The target is a glyoxalase/bleomycin resistance protein/dioxygenase from Gammaproteobacteria.

Target sequence: MPAKGIHHIGLTVNNWAVSAPFYKTLAAALGASPFIENEGAPHRRENGNVIIFAGPDFMFSVWEAFEENKSNQFKDYNVGLHHFAFNAVSREAVNELYEQMKAIGAEIVDAPQEYDYVPGYYAVFFRDPDGLRIEYAYVPG

Starting nanobody, numbered sequentially along the chain: QVQLQESGGGLVQAGGSLRLSCAVSGITSRLYVTYWYRQAPGKQRELVAIINGAGFALYADSAKGRFTISRDNTKNTVYLQMDNLKPEDTAVYYCNAFYLLKDYWGQGTQVTVSS

The predicted pose of the binder on its target:
């Protein structure tokens, strides 16, 4: 039996005051909500904040970096995560998220456009406050 | 200007029901997340329920099975249906909306459940 997809991704973020509202805004546009926020019990034992976002079919979480690890920075093409993408239900969903990201001043890497990976592949790329590349992609069919 | 106005609170006997409303004005997008919180005297404010723009709802344990959060996007209003009310549900109930990096709060509505 094939996998149904990626169930969730956990991310570590640097500046909580900036990144938490960013990801709450992104989650709202994706149809997800904070399931556990800040006082989510065992996660707080690492002296940092956490939000776990839950949608109907996916989850993701953001975790505050430990102070001693905040000198680490995302850089394109470092070994590790290159980018990740959420699956959009339509081209209109991609455009709507793009407008939300612009409204909050997020760095846009590529405005919504088609890509040649498969016919009708339509995506937007932007960055989180730490420079992590995020994609929102609609794939027909 | 974003404004939230709660209504529907009042005095009710144990076992009764109330429906709270949170009218949201000043947000033209459906992509805001709405929370109901409550705060009893001398207690910390606690989450009751969450609903997002797609209608996906999450509930605190104290609310499961008795309370239902819902949303009417044409009226830009979020509801909390509270059934089988108990004296421990007595509190000021607040709605909150999160939209584009910011939280917005209503003034609260009092719910009092008599035994």
């Amino acid at each position: 039996m094939p996998a149904k997809g990626i169930h969730h991704i956990g991310l570590t973020v640097n500046n909580w005051a900036v990144s938490a509202p960013f990801y709450k805004t992104l989650a709202a546009a994706l149809g997800a909500s904070p399931f556990i926020e800040n006082e989510g019990a065992p996660h707080r034992r690492e002296n940092g904040n956490v939000i776990i976002f839950a949608g109907p079919d996916f989850m993701f979480s953001v975790w505050e970096a430990f102070e001693e690890n905040k000198s680490n920075q995302f850089k394109d093409y470092n070994v590790g995560l290159h980018h990740f993408a959420f699956n959009a239900v339509s081209r209109e969903a991609v455009n709507e998220l793009y407008e939300q990201m612009k409204a909050i001043g997020a760095e846009i890497v590529d405005a919504p456009q088609e890509y040649d990976y498969v016919p009708g592949y339509y995506a937007v790329f932007f960055r989180d406050p730490d420079g992590l590349r995020i994609e929102y992609a609609y794939v027909p069919g | 200007q974003v404004q939230l106005q709660e209504s529907g609170g009042g005095l009710v006997q144990a076992g009764g029901s109330l429906r709270l409303s949170c009218a949201v004005s000043g947000i033209t997008s459906r992509l805001y997340v709405t929370y109901w919180y409550r705060q009893a005297p001398g207690k910390q404010r606690e989450l009751v329920a969450i609903i997002n723009g797609a209608g996906f709802a999450l509930y605190a344990d104290s609310a499961k099975g008795r309370f239902t959060i819902s949303r009417d996007n044409t009226k830009n209003t979020v509801y909390l249906q509270m059934d089988n009310l108990k004296p421990e549900d007595t509190a000021v109930y607040y709605c909150n909306a999160f939209y584009l990096l910011k939280d917005y709060w209503g003034q609260g509505t009092q719910v009092t459940v008599s035994s």

All structures and binding effects here were computed, not observed in experiments.

Under F98D and L101M, the binder's predicted affinity fell sharply, and the starting design remained the running best. In CDR3, Phe98 had lain against the target's helical residues Pro21, Lys24 and Thr25, whereas aspartate only grazed Lys24. Met101 kept the leucine's contacts and added the target's Phe22. Losing the aromatic ring seems the likelier cause, though the changes were not tested separately.

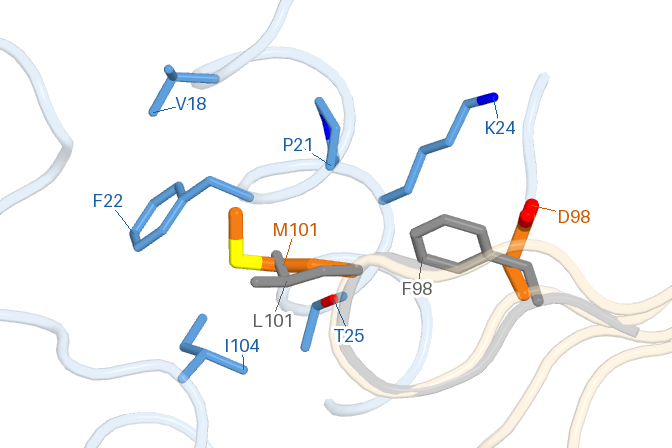
F98D and L101M near the target's Pro21, Phe22, Lys24 and Thr25, with old side chains in gray, new ones in orange and target residues in blue. Dashes in these pictures mark polar contacts in a single prediction; the description keeps to bonds found in a majority of the models.

Introduced into the running best, L58S produced a predicted gain in binding and was carried forward. This CDR2 leucine had touched only the target's Phe35. Serine kept that contact and hydrogen-bonded to the backbone of neighboring Ile36, while the binder's Val33, Leu47 and Ile50 picked up contacts along the same loop. A small hydroxyl side chain probably suited the loop's exposed backbone and let the surfaces fit more closely.

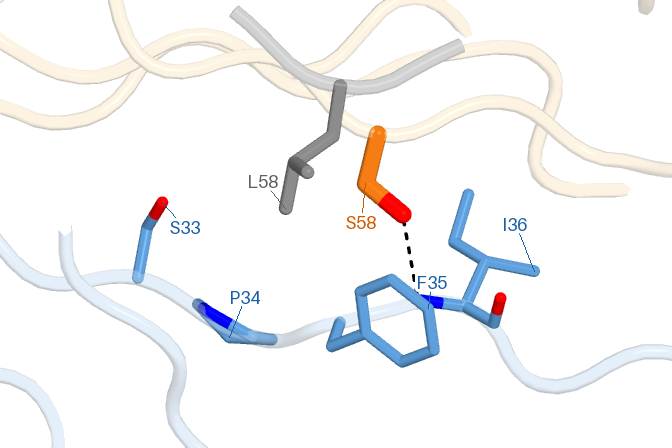
L58S beside the target's Pro34, Phe35 and Ile36.

Following N52W, the binder was expected to bind far less tightly, and the change was dropped. Asn52 in CDR2 had nestled against the target's Ala32 and Ser33, hydrogen-bonding to Ser33 and the Gly31 backbone. The variant could not be placed reliably on the target. Tryptophan presumably could not reproduce the small amide's fit or bonds.

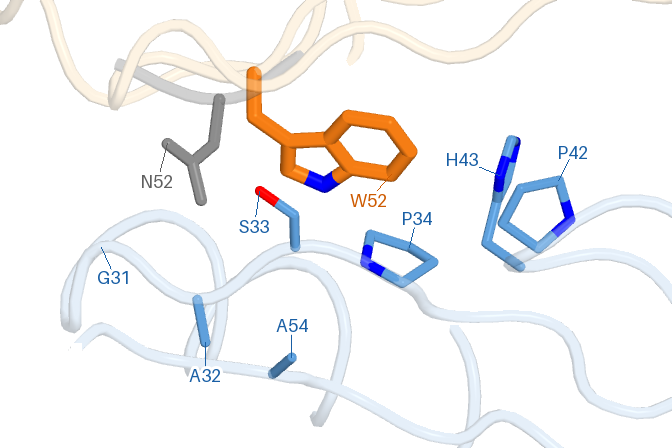
N52W with the target's Gly31, Ala32 and Ser33.

Under S58I, computed affinity moved downward, so serine stayed. Isoleucine still touched the target's Phe35 but, having no hydroxyl, lost the bond to the Ile36 backbone. That bond appeared to be worth more here than extra hydrophobic bulk.

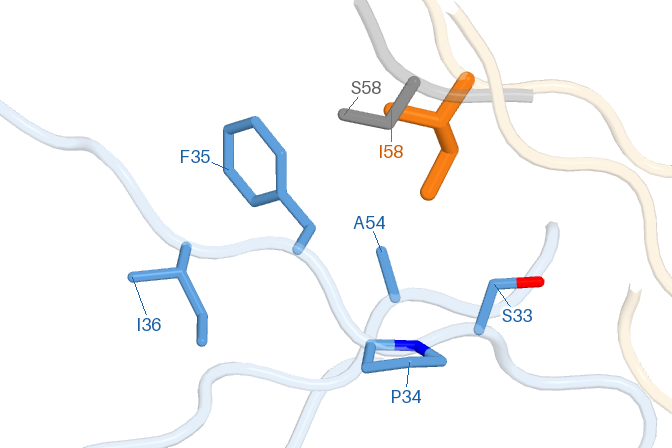
S58I beside the target's Phe35 and Ile36.

Introduced together, L31S and G55D improved predicted binding and gave a new running best. Leu31 in CDR1 had rested on the target's Ala29 and Glu96, while serine only brushed Ala28, Ala29 and Gln100. Position 55 in CDR2 had no lasting contact before or after, but the binder's flanking Ala54 and Phe56 now met the target's Pro56. Removing a greasy side chain from beside a glutamate may have helped, as may a shift in CDR2, but neither change can be credited alone.

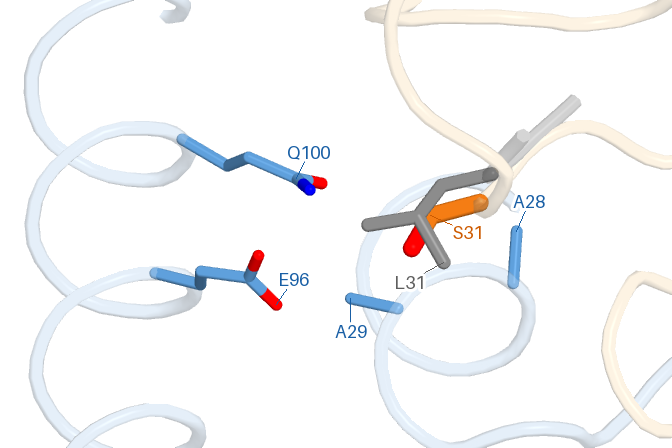
L31S near the target's Ala28, Ala29, Glu96 and Gln100.

Following Y35V and N52K, modelled binding was much weaker, and neither was kept. The binder's Tyr35 had leaned on the target's Pro34, a common pairing of aromatic and proline rings, and Asn52 had bonded to the same loop. No dependable complex emerged. Valine may have been too short, lysine too long, or both.

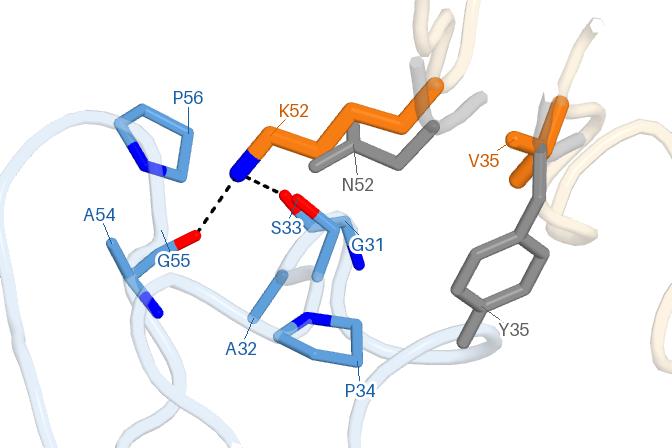
Y35V and N52K along the target's Gly31, Ala32, Ser33 and Pro34.

Under Y35R and L100P, predicted affinity dropped steeply, and both were discarded. Besides removing the ring next to the target's Pro34, this variant replaced the CDR3 leucine that had contacted the target's Gln100 and Ile104. Its position on the target was too uncertain to interpret. Added charge at a nonpolar contact or proline's restriction of the CDR3 backbone could have been responsible.

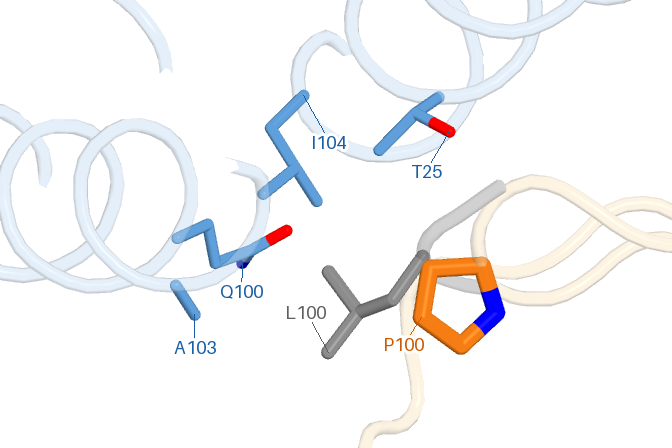
L100P near the target's Gln100, Ala103 and Ile104.

Introduced into the running best, F56Y and D103E produced a large predicted loss and were set aside. The binder's Phe56 had covered the target's Ala54, Gly55 and Pro56, but tyrosine reached only Ala54. In CDR3, Asp103 had just skimmed the target's Lys24, and glutamate made no consistent contact. The added hydroxyl may have displaced the ring from a largely nonpolar patch, although D103E could have contributed.

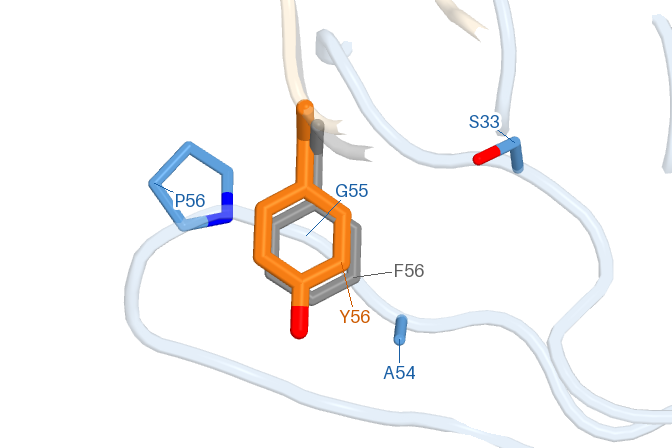
F56Y against the target's Ala54, Gly55 and Pro56.

Following T34N and L101N, the binder was predicted to bind more tightly, and both changes joined the running best. Asn101 preserved the leucine's contacts with the target's Pro21 and Ile104 and its backbone hydrogen bond to Thr25, then added a side-chain bond to that threonine. The binder's Ser29 also gained a bond to the target's Glu96. An amide of roughly leucine's size plausibly suited this partly polar spot, but an indirect effect of T34N remained possible, even though that CDR1 position had no steady contact either way.

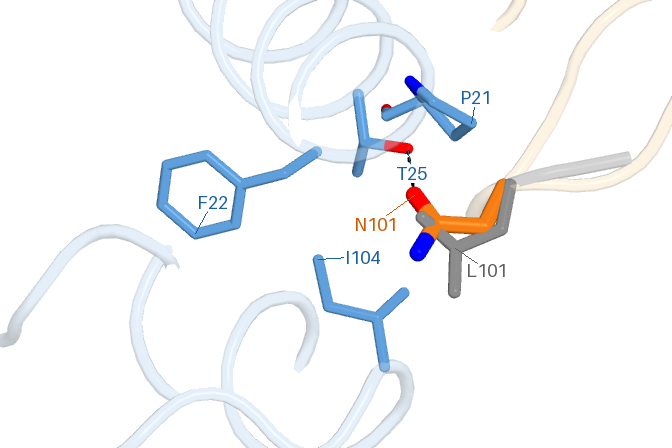
L101N among the target's Pro21, Thr25 and Ile104.

Under F98R alone, computed affinity plunged, so phenylalanine was retained. The ring's contacts with the target's Pro21, Lys24 and Thr25 gave way to no trustworthy binding arrangement. Together with the earlier aspartate variant, this suggested that the helix favored a broad nonpolar face over a charge of either sign.

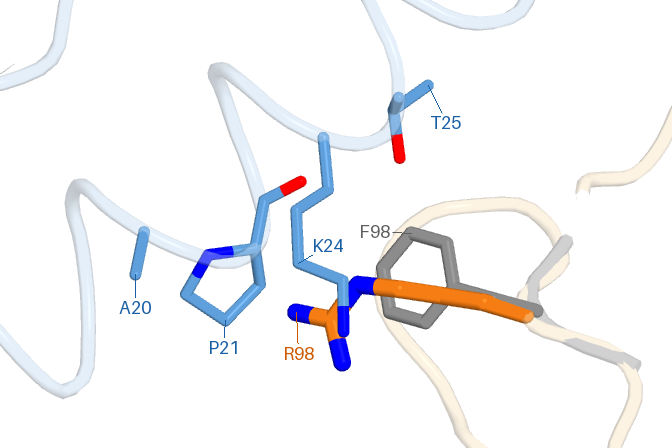
F98R, laid onto the earlier design's pose, near the target's Pro21, Lys24 and Thr25.

Introduced into the updated running best, S58I produced a large loss in predicted binding and was again rejected. Isoleucine touched the target's Ser33, Phe35 and Ile36 but gave up serine's bond to the Ile36 backbone, and the binder's Val33 and Asn52 lost contacts with that loop. The branched side chain may have nudged the loop out of its close fit.

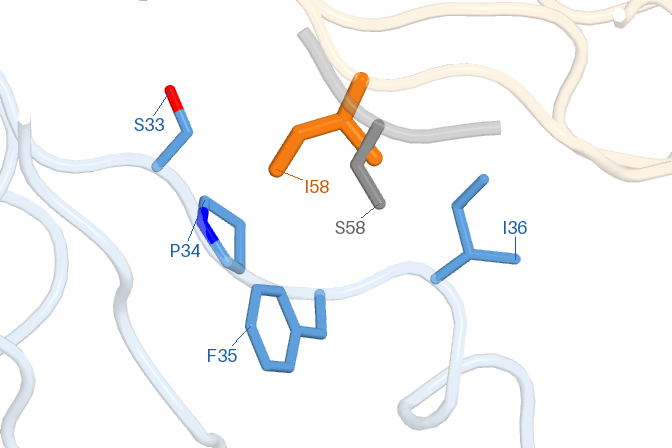
S58I alongside the target's Ser33, Phe35 and Ile36.

Following S58L and N101A, the binder was expected to hold the target far more weakly, leaving the running best unchanged. Leu58 touched the target's Phe35 without bonding to Ile36. Ala101 kept the Pro21 contact and backbone bond to Thr25 but lost Ile104 and the side-chain bond. Each change removed a hydrogen bond, so both may have played a part.

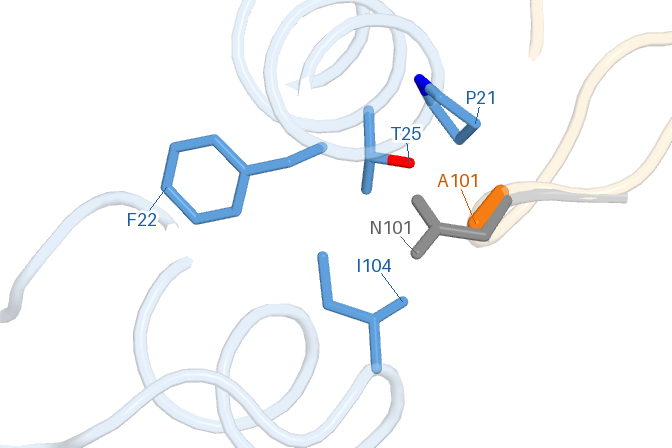
N101A near the target's Pro21, Thr25 and Ile104.

Under N52S and F98V, predicted affinity declined heavily, and the pair was dropped. No reliable complex was obtained. Serine might have been too short to replace asparagine's bonds to the target's Gly31 and Ser33, and valine too small to cover the helix from Pro21 to Thr25.

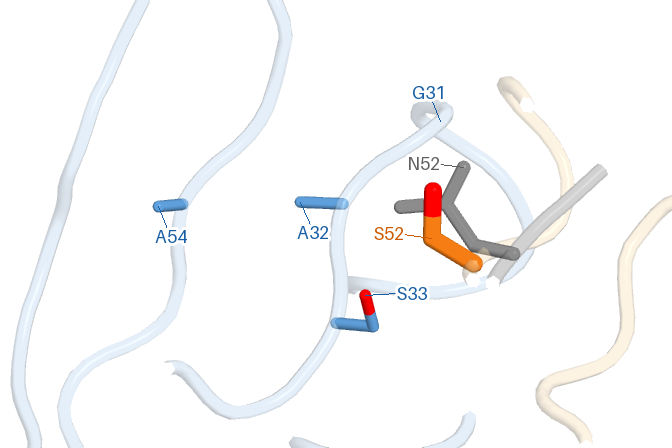
N52S, laid onto the earlier design's pose, by the target's Gly31, Ala32 and Ser33.

Introduced into the running best, Y35D and S58A caused a large predicted loss and were not adopted. Neither new residue stayed in contact with the target, so tyrosine's hold on Pro34 and serine's on Phe35 and Ile36 all disappeared. Small size alone probably was not enough at the binder's position 58, though Y35D clouded that comparison.

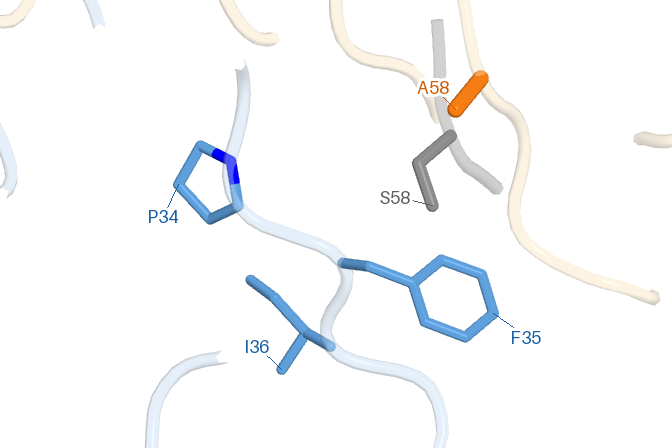
S58A beside the target's Pro34, Phe35 and Ile36.

Following V33L and N101Y, modelled binding was far weaker, and neither was carried forward. In CDR1, Leu33 added the target's Lys24 and Pro34 to valine's contacts with Ala28 and Ser33. Tyr101 reached the target's Phe22 and bonded to the Val18 backbone, but lost the side-chain bond to Thr25. The binder's Ala54 also left the target's Pro56. These mostly expanded contacts did not readily explain the result, though crowding was possible.

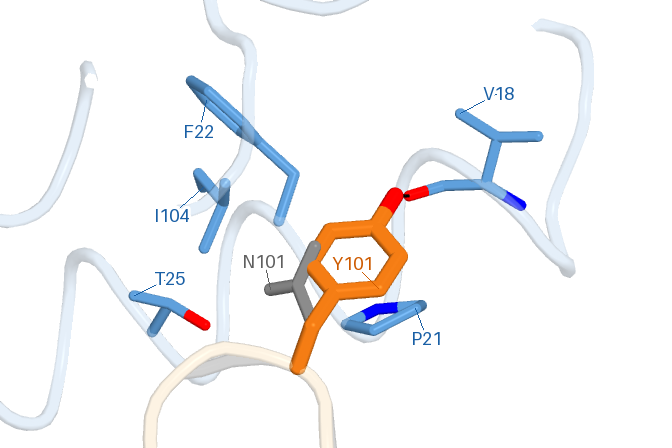
N101Y among the target's Val18, Pro21, Phe22, Thr25 and Ile104.

The best design overall carried L31S, T34N, G55D, L58S and L101N. It was predicted to bind far better than the starting nanobody, with a confidently modelled interface.

Final sequence: QVQLQESGGGLVQAGGSLRLSCAVSGITSRSYVNYWYRQAPGKQRELVAIINGADFASYADSAKGRFTISRDNTKNTVYLQMDNLKPEDTAVYYCNAFYLNKDYWGQGTQVTVSS

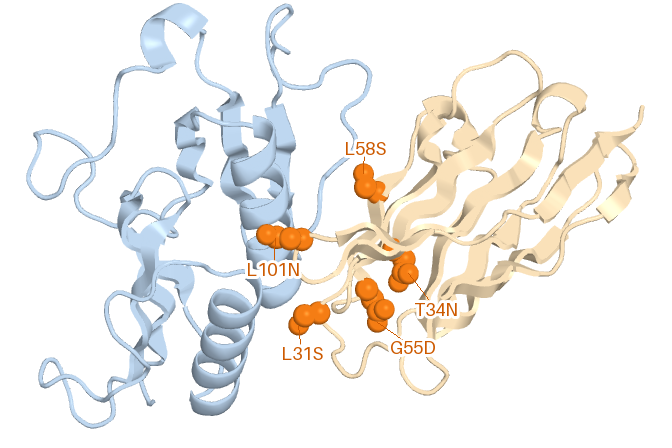
The whole final complex, with the target in pale blue, the binder in pale orange and side chains that differ from the start as orange spheres.

Along the target's loop from Gly31 to Ile36, the predictions favored compact hydrogen-bonding residues at the binder's positions 52 and 58, namely asparagine and serine. These sat alongside Tyr35 on the target's Pro34, with nonpolar support from the binder's Val33, Leu47 and Ile50. Phenylalanine was favored at 56, over the target's Ala54 to Pro56, and at 98, against the helix bearing Pro21, Lys24 and Thr25. The binder's Leu100 and Asn101 met the target's Ile104, with Asn101 also bonding to Thr25.

The clearest things to avoid, judging by single changes, were bulky hydrophobic residues at the binder's positions 52 and 58 and arginine at 98. Replacing Val33, Tyr35, Phe56, Leu100 or Asn101 also looked unfavorable, but that evidence came only from paired changes. Overall, the predictions favored keeping the aromatic contacts and placing small polar side chains where the target offered a hydrogen-bond partner.